Fitting an antibody Fv to a cupin from Aurantimonas

How can an antibody cover exposed methionine, leucine and tryptophan side chains while also satisfying the charges and backbone groups around them? Burying nonpolar surface is generally favourable, but a polar group stripped of water needs a new partner. This is the problem posed by a patch of strands and loops on a cupin domain-containing protein from Aurantimonas.

Target sequence: MLIKDHNDGVLEKWRDGVMTQMRVSAVTGAHQICVFEQWCEKGLGAPTHHHAVEEILEVMGGTAEIHVGSETVVVTANQSVLIPAGARHGFRNVGDDILHVRATIASPIFEGRYEDESEQTRRWVPEF

Starting Fv: VH: QVQLQESGPGLVKPSQTLSLTCSFSGFSIFNRNMYVGWIRQPSGKGLEWLAYIKYNDKKNYNPSLKSRLTISKDTSKNQVSLKITSVTAADTAVYFCARNFLGGLRYWGQGTLVTVSS VL: DIQMTQSTSSLSASVGDRVTITCRASQRINNKVAWYQQKPGKAVKLLIYYGNHLASGVPSRFSGSGSGTDYTLTISSLQQEDFATYFCQQAYKNPLTFGQGTKLEIK

The predicted pose of the binder on its target:
């Protein structure tokens, strides 16, 4: 059994105004899931994208506007959104404080495709 | 806009209890992995961490001062309070409250001077 | 407790200078270092967190670097408003501890 102290994790810049930190992934020995957390400045978050696997997006603190397909909801701490496999989705910080989210994804790494026609696929290999 | 402001007595006599209040706005203390903490700075000296309190009422105290410190929160007033018992002249300092972000203290109050004098 | 040492208590410099302030930890701290700016009568300001990440709203002339036990804050071209006291702080283990501070004075 492997115990991972999150205090030993590496904080990475995901994009301008969005920081990310891996908790569980292929680099820690996972075969089927990954878990990571993000901190988003006001107005920022994730542009619309999709991935082939299911995601649970939990708001740990602050206030998020989350869209899944054509639906949009405001989500606060102690709430989560289930994102079906293949569904287009994104989110942004609509609060005054930093938005803190945790994503659980049914894949050992994050791999997603943004809606830009540039076909920007992002496959993340976390530092640790 | 995230803001914090300290209030305190200004002057306290030795052996009494020093009570400080941090009032804040623009965030909820109940956000996970957030804390509000207290730091002090004696005149001409460095910064000394005192205590923090988390959303779930978990507390952490500077071990060298733990027997004299009590931190608490009042959620209905958006306040965090610190008490220091049995004060001496060594407790004369500017007292700051601050809120964390990612291993740093991102938001600070302006500080309040407390003088311990007879 | 982890001690944070800023060996230089004060520095004199001119507007436009490149300035480096150093901080040494008593043990390895995995880049869990923050840097703060303090001016008299002003709130303490976070500049750098996690060793090298610039806090929101902080000018790009500020940068952090280092690893293991040795960390630095660099100001690439001093401005008039940068004359202040600078503190490092470790965020690796409780209790959180600060360096003694380095006062940056105008020459």
């Amino acid at each position: 059994m492997l115990i991972k102290d999150h205090n030993d994790g590496v904080l990475e810049k995901w994009r301008d105004g969005v920081m990310t930190q891996m908790r569980v992934s292929a680099v820690t020995g996972a075969h089927q899931i990954c878990v990571f957390e993000q901190w988003c400045e006001k107005g920022l978050g994730a542009p619309t994208h999709h991935h082939a696997v299911e995601e649970i997006l939990e708001v740990m603190g602050g206030t998020a506007e989350i869209h899944v397909g054509s639906e949009t909801v405001v989500v606060t701490a102690n709430q989560s959104v289930l994102i079906p496999a293949g569904a287009r989705h994104g989110f942004r910080n609509v609060g005054d404080d930093i938005l803190h989210v945790r994503a659980t994804i049914a894949s050992p790494i994050f791999e997603g495709r943004y809606e830009d026609e540039s076909e920007q696929t992002r496959r993340w290999v976390p530092e640790f | 806009q995230v803001q914090l402001q300290e209030s305190g007595p200004g002057l306290v006599k030795p052996s009494q209890t020093l009570s400080l209040t941090c009032s804040f706005s623009g965030f909820s203390i109940f956000n996970r992995n957030m804390y509000v903490g207290w730091i002090r700075q004696p005149s001409g000296k460095g910064l000394e961490w005192l205590a923090y309190i988390k959303y779930n009422d978990k507390k952490n105290y500077n071990p060298s001062l733990k027997s004299r410190l009590t931190i608490s929160k009042d959620t209905s007033k958006n306040q965090v309070s610190l008490k220091i018992t049995s004060v001496t002249a060594a407790d004369t300092a500017v007292y700051f409250c601050a809120r964390n972000f990612l291993g740093g203290l991102r938001y600070w109050g302006q500080g309040t001077l407390v003088t311990v004098s007879s | 407790d982890i001690q944070m040492t800023q060996s230089t208590s004060s520095l004199s410099a001119s507007v436009g200078d490149r300035v480096t302030i150093t901080c040494r930890a008593s043990q390895r701290i995995n880049n869990k270092v923050a840097w703060y700016q303090q001016k008299p009568g002003k709130a303490v300001k976070l500049l750098i967190y996690y060793g090298n990440h610039l806090a929101s709203g902080v000018p790009s002339r500020f940068s952090g670097s280092g690893s293991g036990t040795d960390y630095t804050l660099t100001i690439s071209s001093l401005q008039q408003e940068d004359f202040a006291t600078y503190f490092c702080q470790q965020a690796y283990k409780n209790p959180l501890t600060f360096g003694q501070g380095t006062k940056l004075e105008i020459k």

All structures here, and all verdicts on whether binding rises, falls or holds, are computed rather than measured. Antibody residues carry H: or L: for the heavy or light chain, and target residues have no prefix. Numbering runs sequentially along each chain. Each design is built on the best so far, called the working design, which is initially the starting Fv.

1. What is the expected effect of L:Y50->I on binding? Probably a large loss. In the working design, this CDR-L2 tyrosine lies against L11 and hydrogen-bonds to Q21. Isoleucine is nonpolar but has neither ring nor hydroxyl, which may explain the loss. The variant cannot be placed reliably on the target, so its own contacts are unknown.

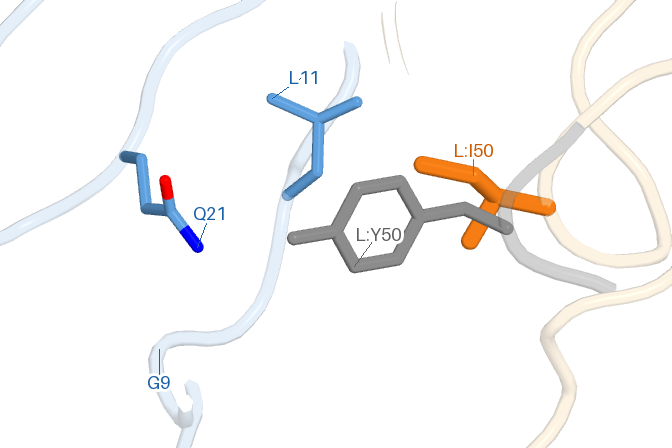
L:Y50->I beside G9, L11 and Q21, with the old side chain in gray, the new one in orange and target residues in blue. These views use one predicted model apiece and draw its polar contacts as dashes; the text counts only contacts that most of the models share.

2. Does H:R99->Y favour or disfavour binding? It is predicted to disfavour binding strongly. The CDR-H3 arginine forms a salt bridge with D97 in a target loop. No dependable complex emerges with tyrosine, whose neutral ring presumably cannot replace a positive charge beside that carboxylate.

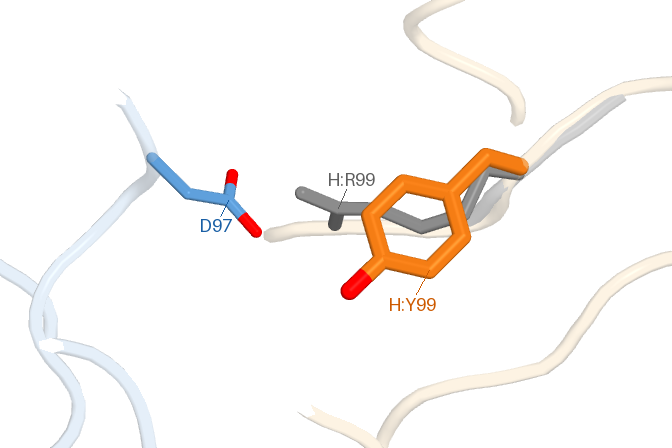
H:R99->Y near target D97, with the variant overlaid on the earlier design's pose.

3. Is L:Y49->V likely to strengthen binding? No, it probably weakens it greatly. Although a framework residue, L:Y49 rests against L11, as does its neighbour L:Y50. The short, branched valine may fail to reach that leucine, though the variant's binding geometry is uncertain.

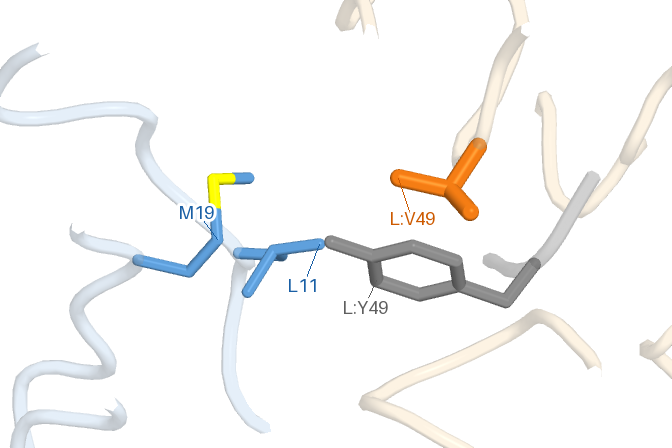
L:Y49->V with target L11 and M19.

4. Would the H:F101->Y variant outcompete the working design for the target? No, it would be expected to lose. This CDR-H3 phenylalanine nestles against W39 and I98. Tyrosine adds only a hydroxyl, but burying one without a partner is costly. That explanation is an inference, since the variant has no trustworthy bound structure.

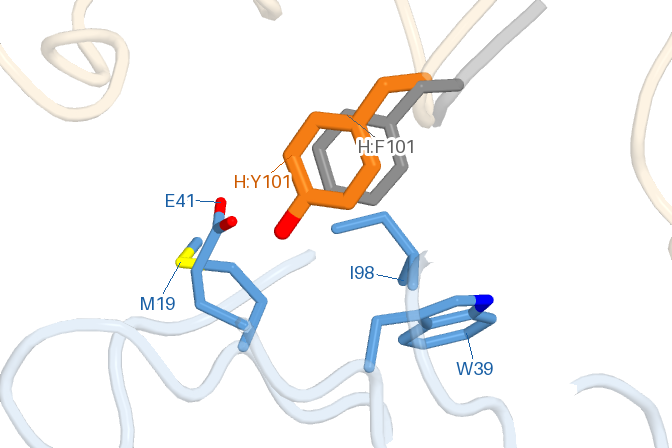
H:F101->Y among target M19, W39, E41 and I98.

5. Does the variant with L:K32->H and L:H53->W bind more tightly than the working design? No, it is predicted to bind far less tightly. L:K32 in CDR-L1 touches N7 and hydrogen-bonds to its backbone, while L:H53 in CDR-L2 bonds to the L11 backbone and leans on M19. Histidine may lack lysine's reach, and tryptophan may be too bulky. The new contacts are unresolved, and neither substitution can be blamed alone.

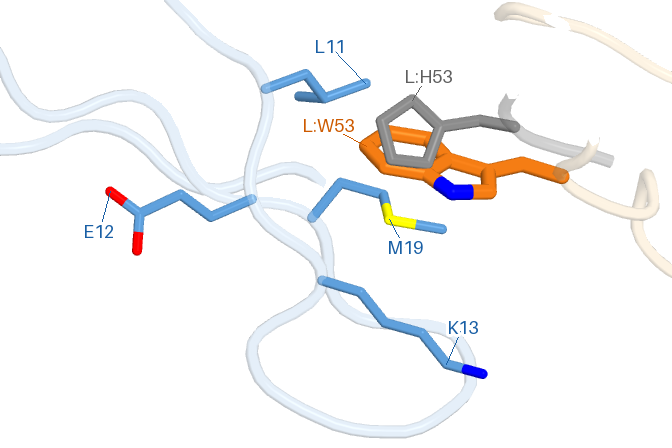
L:H53->W with target L11, E12, K13 and M19.

6. Is binding lower or higher after H:R32->W? Much lower, by prediction. This CDR-H1 arginine makes a salt bridge with E58, lies against M60 and shares a backbone-to-backbone hydrogen bond with it, but also sits near the positive R102. Tryptophan gives up the salt bridge, and its large fused rings may fit too poorly to compensate. No convincing placement is available to check this.

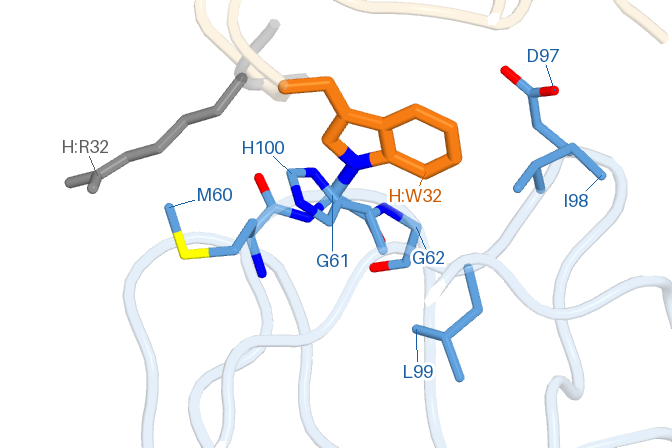
H:R32->W near target M60, G61, D97 and H100.

7. What binding outcome is expected from H:R106->Y? Probably sharply diminished binding. This CDR-H3 arginine pairs with E41, and with tyrosine the Fv has no well-defined position on the target. As at H:R99, the likely cost is an acidic group left without its countercharge.

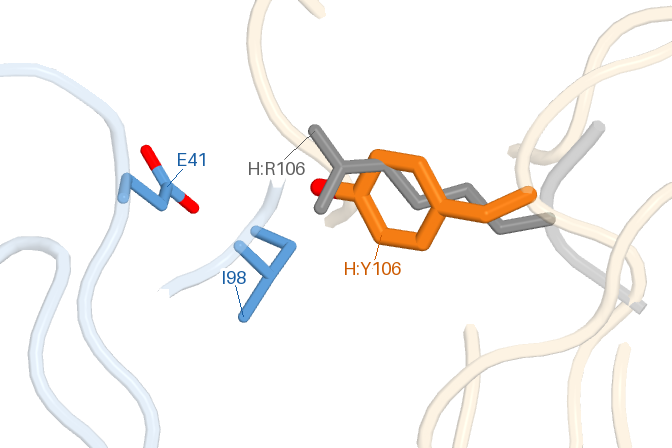
H:R106->Y beside target E41 and I98.

8. Does H:R99->N help or hinder binding? It is computed to hinder it. Asparagine can donate hydrogen bonds, but it is short and neutral and cannot reproduce the salt bridge to D97. Its actual contacts remain uncertain. Since both a small amide and a large ring fall short here, arginine's charge and reach seem to matter.

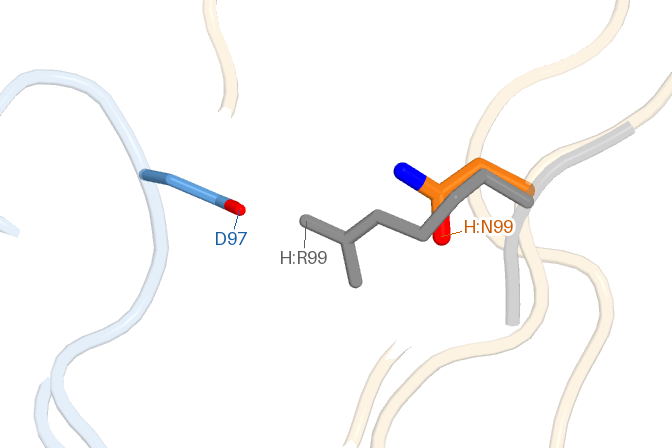
H:R99->N near target D97, with the variant superimposed on the earlier design's pose.

9. Are H:M34->V and H:G104->S together likely to strengthen binding? No, the pair is predicted to be about neutral. H:M34 in CDR-H1 only grazes D97, and valine makes no lasting contact. Neither glycine nor serine at H:104 in CDR-H3 engages the target steadily. H:L102 loses its contact with M19 at no evident net cost, and the starting Fv remains the working design.

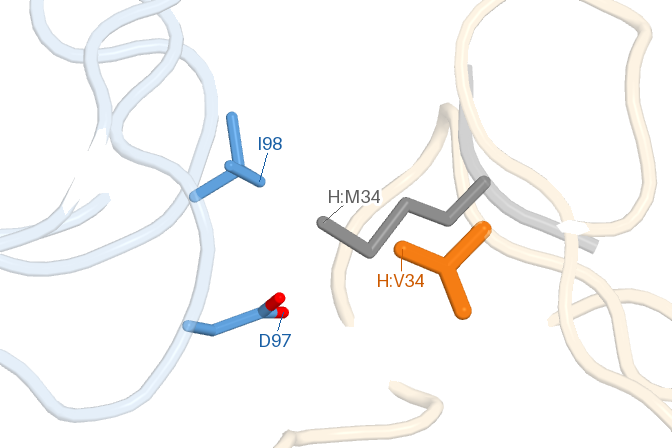
H:M34->V with target D97 and I98.

10. Would a variant with H:I29->M and H:R32->Y outcompete the working design? Yes, the prediction is that it would. Both positions lie in CDR-H1, where H:29 has no stable target contact before or after. H:Y32 keeps the backbone hydrogen bond and packing with M60 and adds packing against H100. The E58 salt bridge goes, but so does the like charge near R102. Elsewhere, H:R106 gains contact with I98, and L:Y92 takes over from L:K32 in lying against N7. Tryptophan also removed the charge in design 6, so relief of repulsion seems insufficient, and tyrosine may simply fit better. Its contribution is not isolated, however, and both substitutions are carried forward.

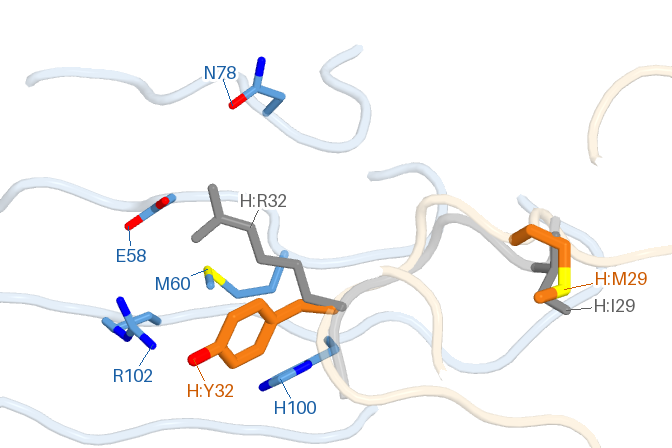
H:R32->Y and H:I29->M with target E58, M60, N78, H100 and R102.

11. Does the L:A55->N variant bind more tightly than the working design? Yes, more tightly as modelled. Neither alanine nor asparagine at this CDR-L2 position holds a contact with the target, and H:R106 loses its packing against I98. The contacts do not explain the gain. The substitution joins the working design.

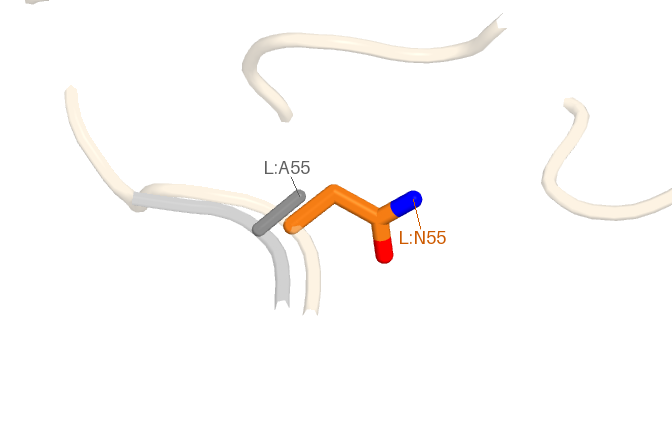
L:A55->N, with no target residue close enough to draw.

12. Is binding lower or higher after H:N33->G? It is predicted to be higher. This CDR-H1 position makes no persistent target contact in either form. Elsewhere, L:N30 gains a hydrogen bond to the D8 backbone, while hydrogen bonds from the H:Q1 backbone to D96 and from H:N31 to D97 disappear. Glycine allows backbone angles that other residues resist, so it may let the loop settle differently, but the contacts offer no direct explanation. The substitution is kept.

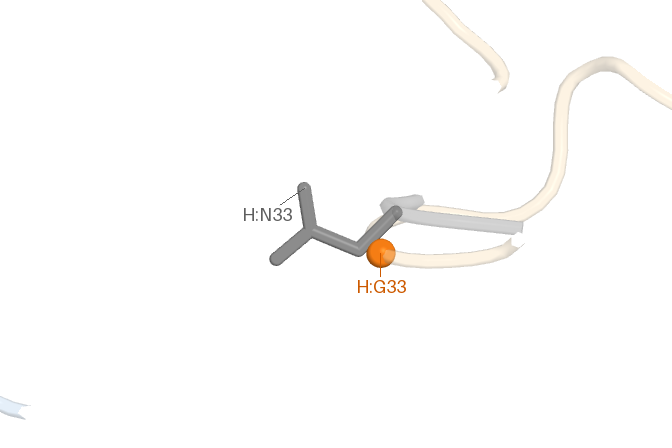
H:N33->G, with no target residue within drawing range.

13. What is the expected outcome of combining H:N31->D with L:H53->F? Probably diminished binding. In CDR-H1, aspartate retains asparagine's contact with G61 and adds a hydrogen bond to the G62 backbone, but brings a negative charge close to D97. In CDR-L2, phenylalanine still covers L11 and M19 but loses histidine's bond to the L11 backbone. H:Y107 gains a hydrogen bond to D97. Charge repulsion, the lost bond or both could outweigh these gains, and the pair is dropped.

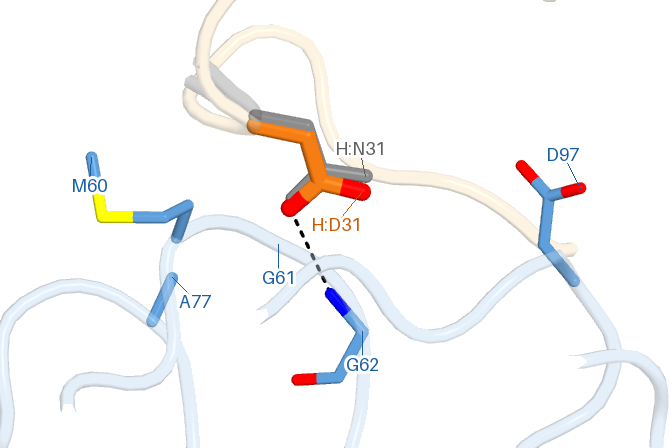
H:N31->D among target M60, G61, G62, A77 and D97.

14. Does L:V33->L together with L:H53->F favour or disfavour binding? It is predicted to do neither. L:33 in CDR-L1 has no sustained target contact with either side chain. L:F53 again keeps the packing with L11 and M19 and gives up the hydrogen bond. Unless leucine compensates, that bond looks dispensable, which points to H:N31->D as the likelier liability in design 13. The working design is unchanged.

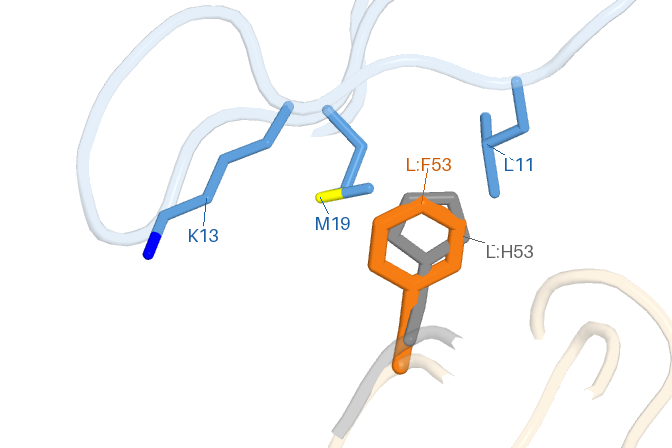
L:H53->F beside target L11, K13 and M19.

15. Is L:K32->Y likely to strengthen binding? No, it is expected to weaken it severely. In the working design, this CDR-L1 lysine hydrogen-bonds to both the backbone and the side chain of N7. The tyrosine variant yields no reliable complex. A rigid ring probably cannot mimic a flexible chain tipped with an ammonium group, a reading also consistent with the histidine in design 5.

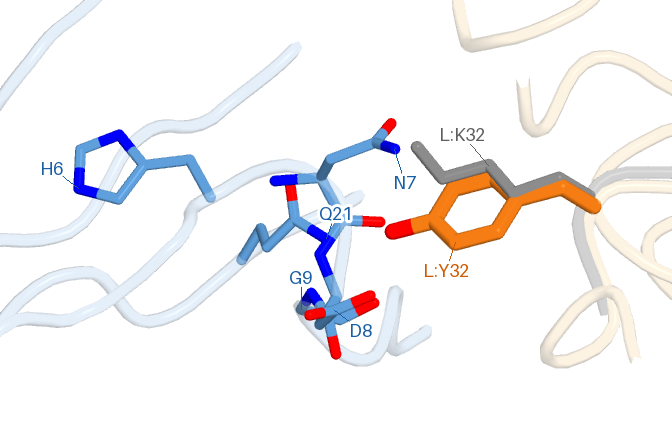
L:K32->Y near target N7, D8, G9 and Q21, with the variant overlaid on the earlier design's pose.

16. Would a variant with H:M34->V and L:L96->W outcompete the working design? No, it is predicted to lose. Neither H:34 in CDR-H1 nor L:96 in CDR-L3 touches the target consistently, before or after, so contacts do not account for the result. H:M34->V was part of a neutral pair in design 9, which casts suspicion on the bulky tryptophan, although the background has since changed. Neither substitution is kept.

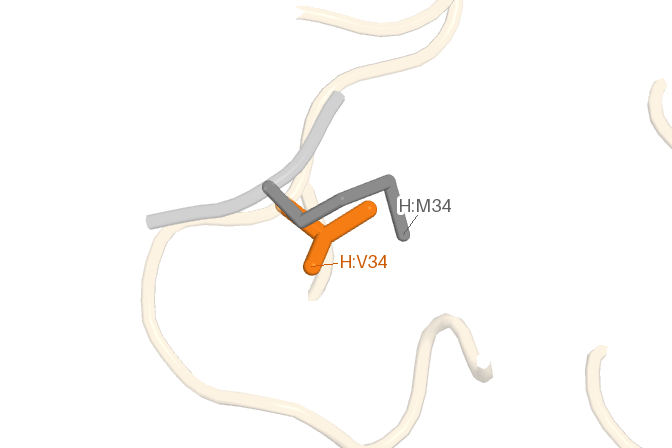
H:M34->V, with no target residue near enough to show.

The best Fv overall is design 12, which carries H:I29->M, H:R32->Y, H:N33->G and L:A55->N. Its interface is modelled with confidence, and its predicted binding is far better than that of the starting Fv.

Final Fv: VH: QVQLQESGPGLVKPSQTLSLTCSFSGFSMFNYGMYVGWIRQPSGKGLEWLAYIKYNDKKNYNPSLKSRLTISKDTSKNQVSLKITSVTAADTAVYFCARNFLGGLRYWGQGTLVTVSS VL: DIQMTQSTSSLSASVGDRVTITCRASQRINNKVAWYQQKPGKAVKLLIYYGNHLNSGVPSRFSGSGSGTDYTLTISSLQQEDFATYFCQQAYKNPLTFGQGTKLEIK

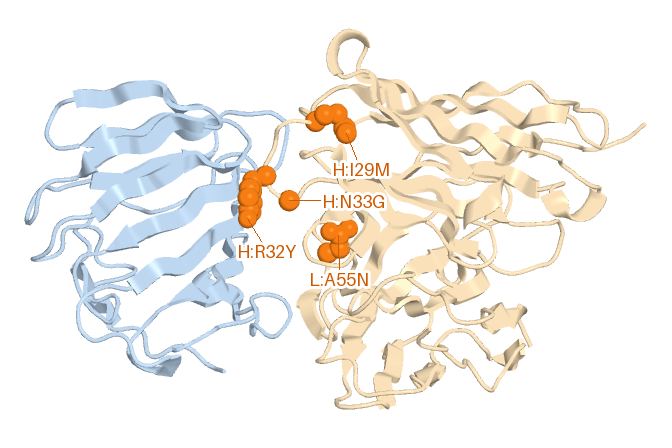
The whole final complex, with the target in pale blue, the binder in pale orange and side chains that differ from the start as orange spheres.

What, then, does this target want from a binder? The predictions favour nonpolar cover for its hydrophobic patch: H:F101 against W39 and I98, H:L102 against L11, M19 and W39, and the rings of L:Y49 and L:Y50 against L11, with L:Y50 also bonding to Q21. At L:53, either histidine or phenylalanine appears able to cover L11 and M19. Around this patch, they favour long, positive side chains, with H:R99 paired to D97, H:R106 paired to E41 and L:K32 donating hydrogen bonds to N7. L:N30 and L:Y92 add polar contacts along the loop bearing N7 and D8.

Beside M60 and H100, the predictions favour tyrosine at H:32, at least in the company of H:M29. They also favour H:G33 and L:N55, although neither has a steady target contact. They argue against neutral replacements for the CDR-H3 arginines, smaller aliphatic residues at L:49 and L:50, a hydroxyl on H:F101, tryptophan at H:32 and tyrosine at L:32. More tentatively, they warn against extra bulk at L:96 and a negative charge at H:31, next to D97.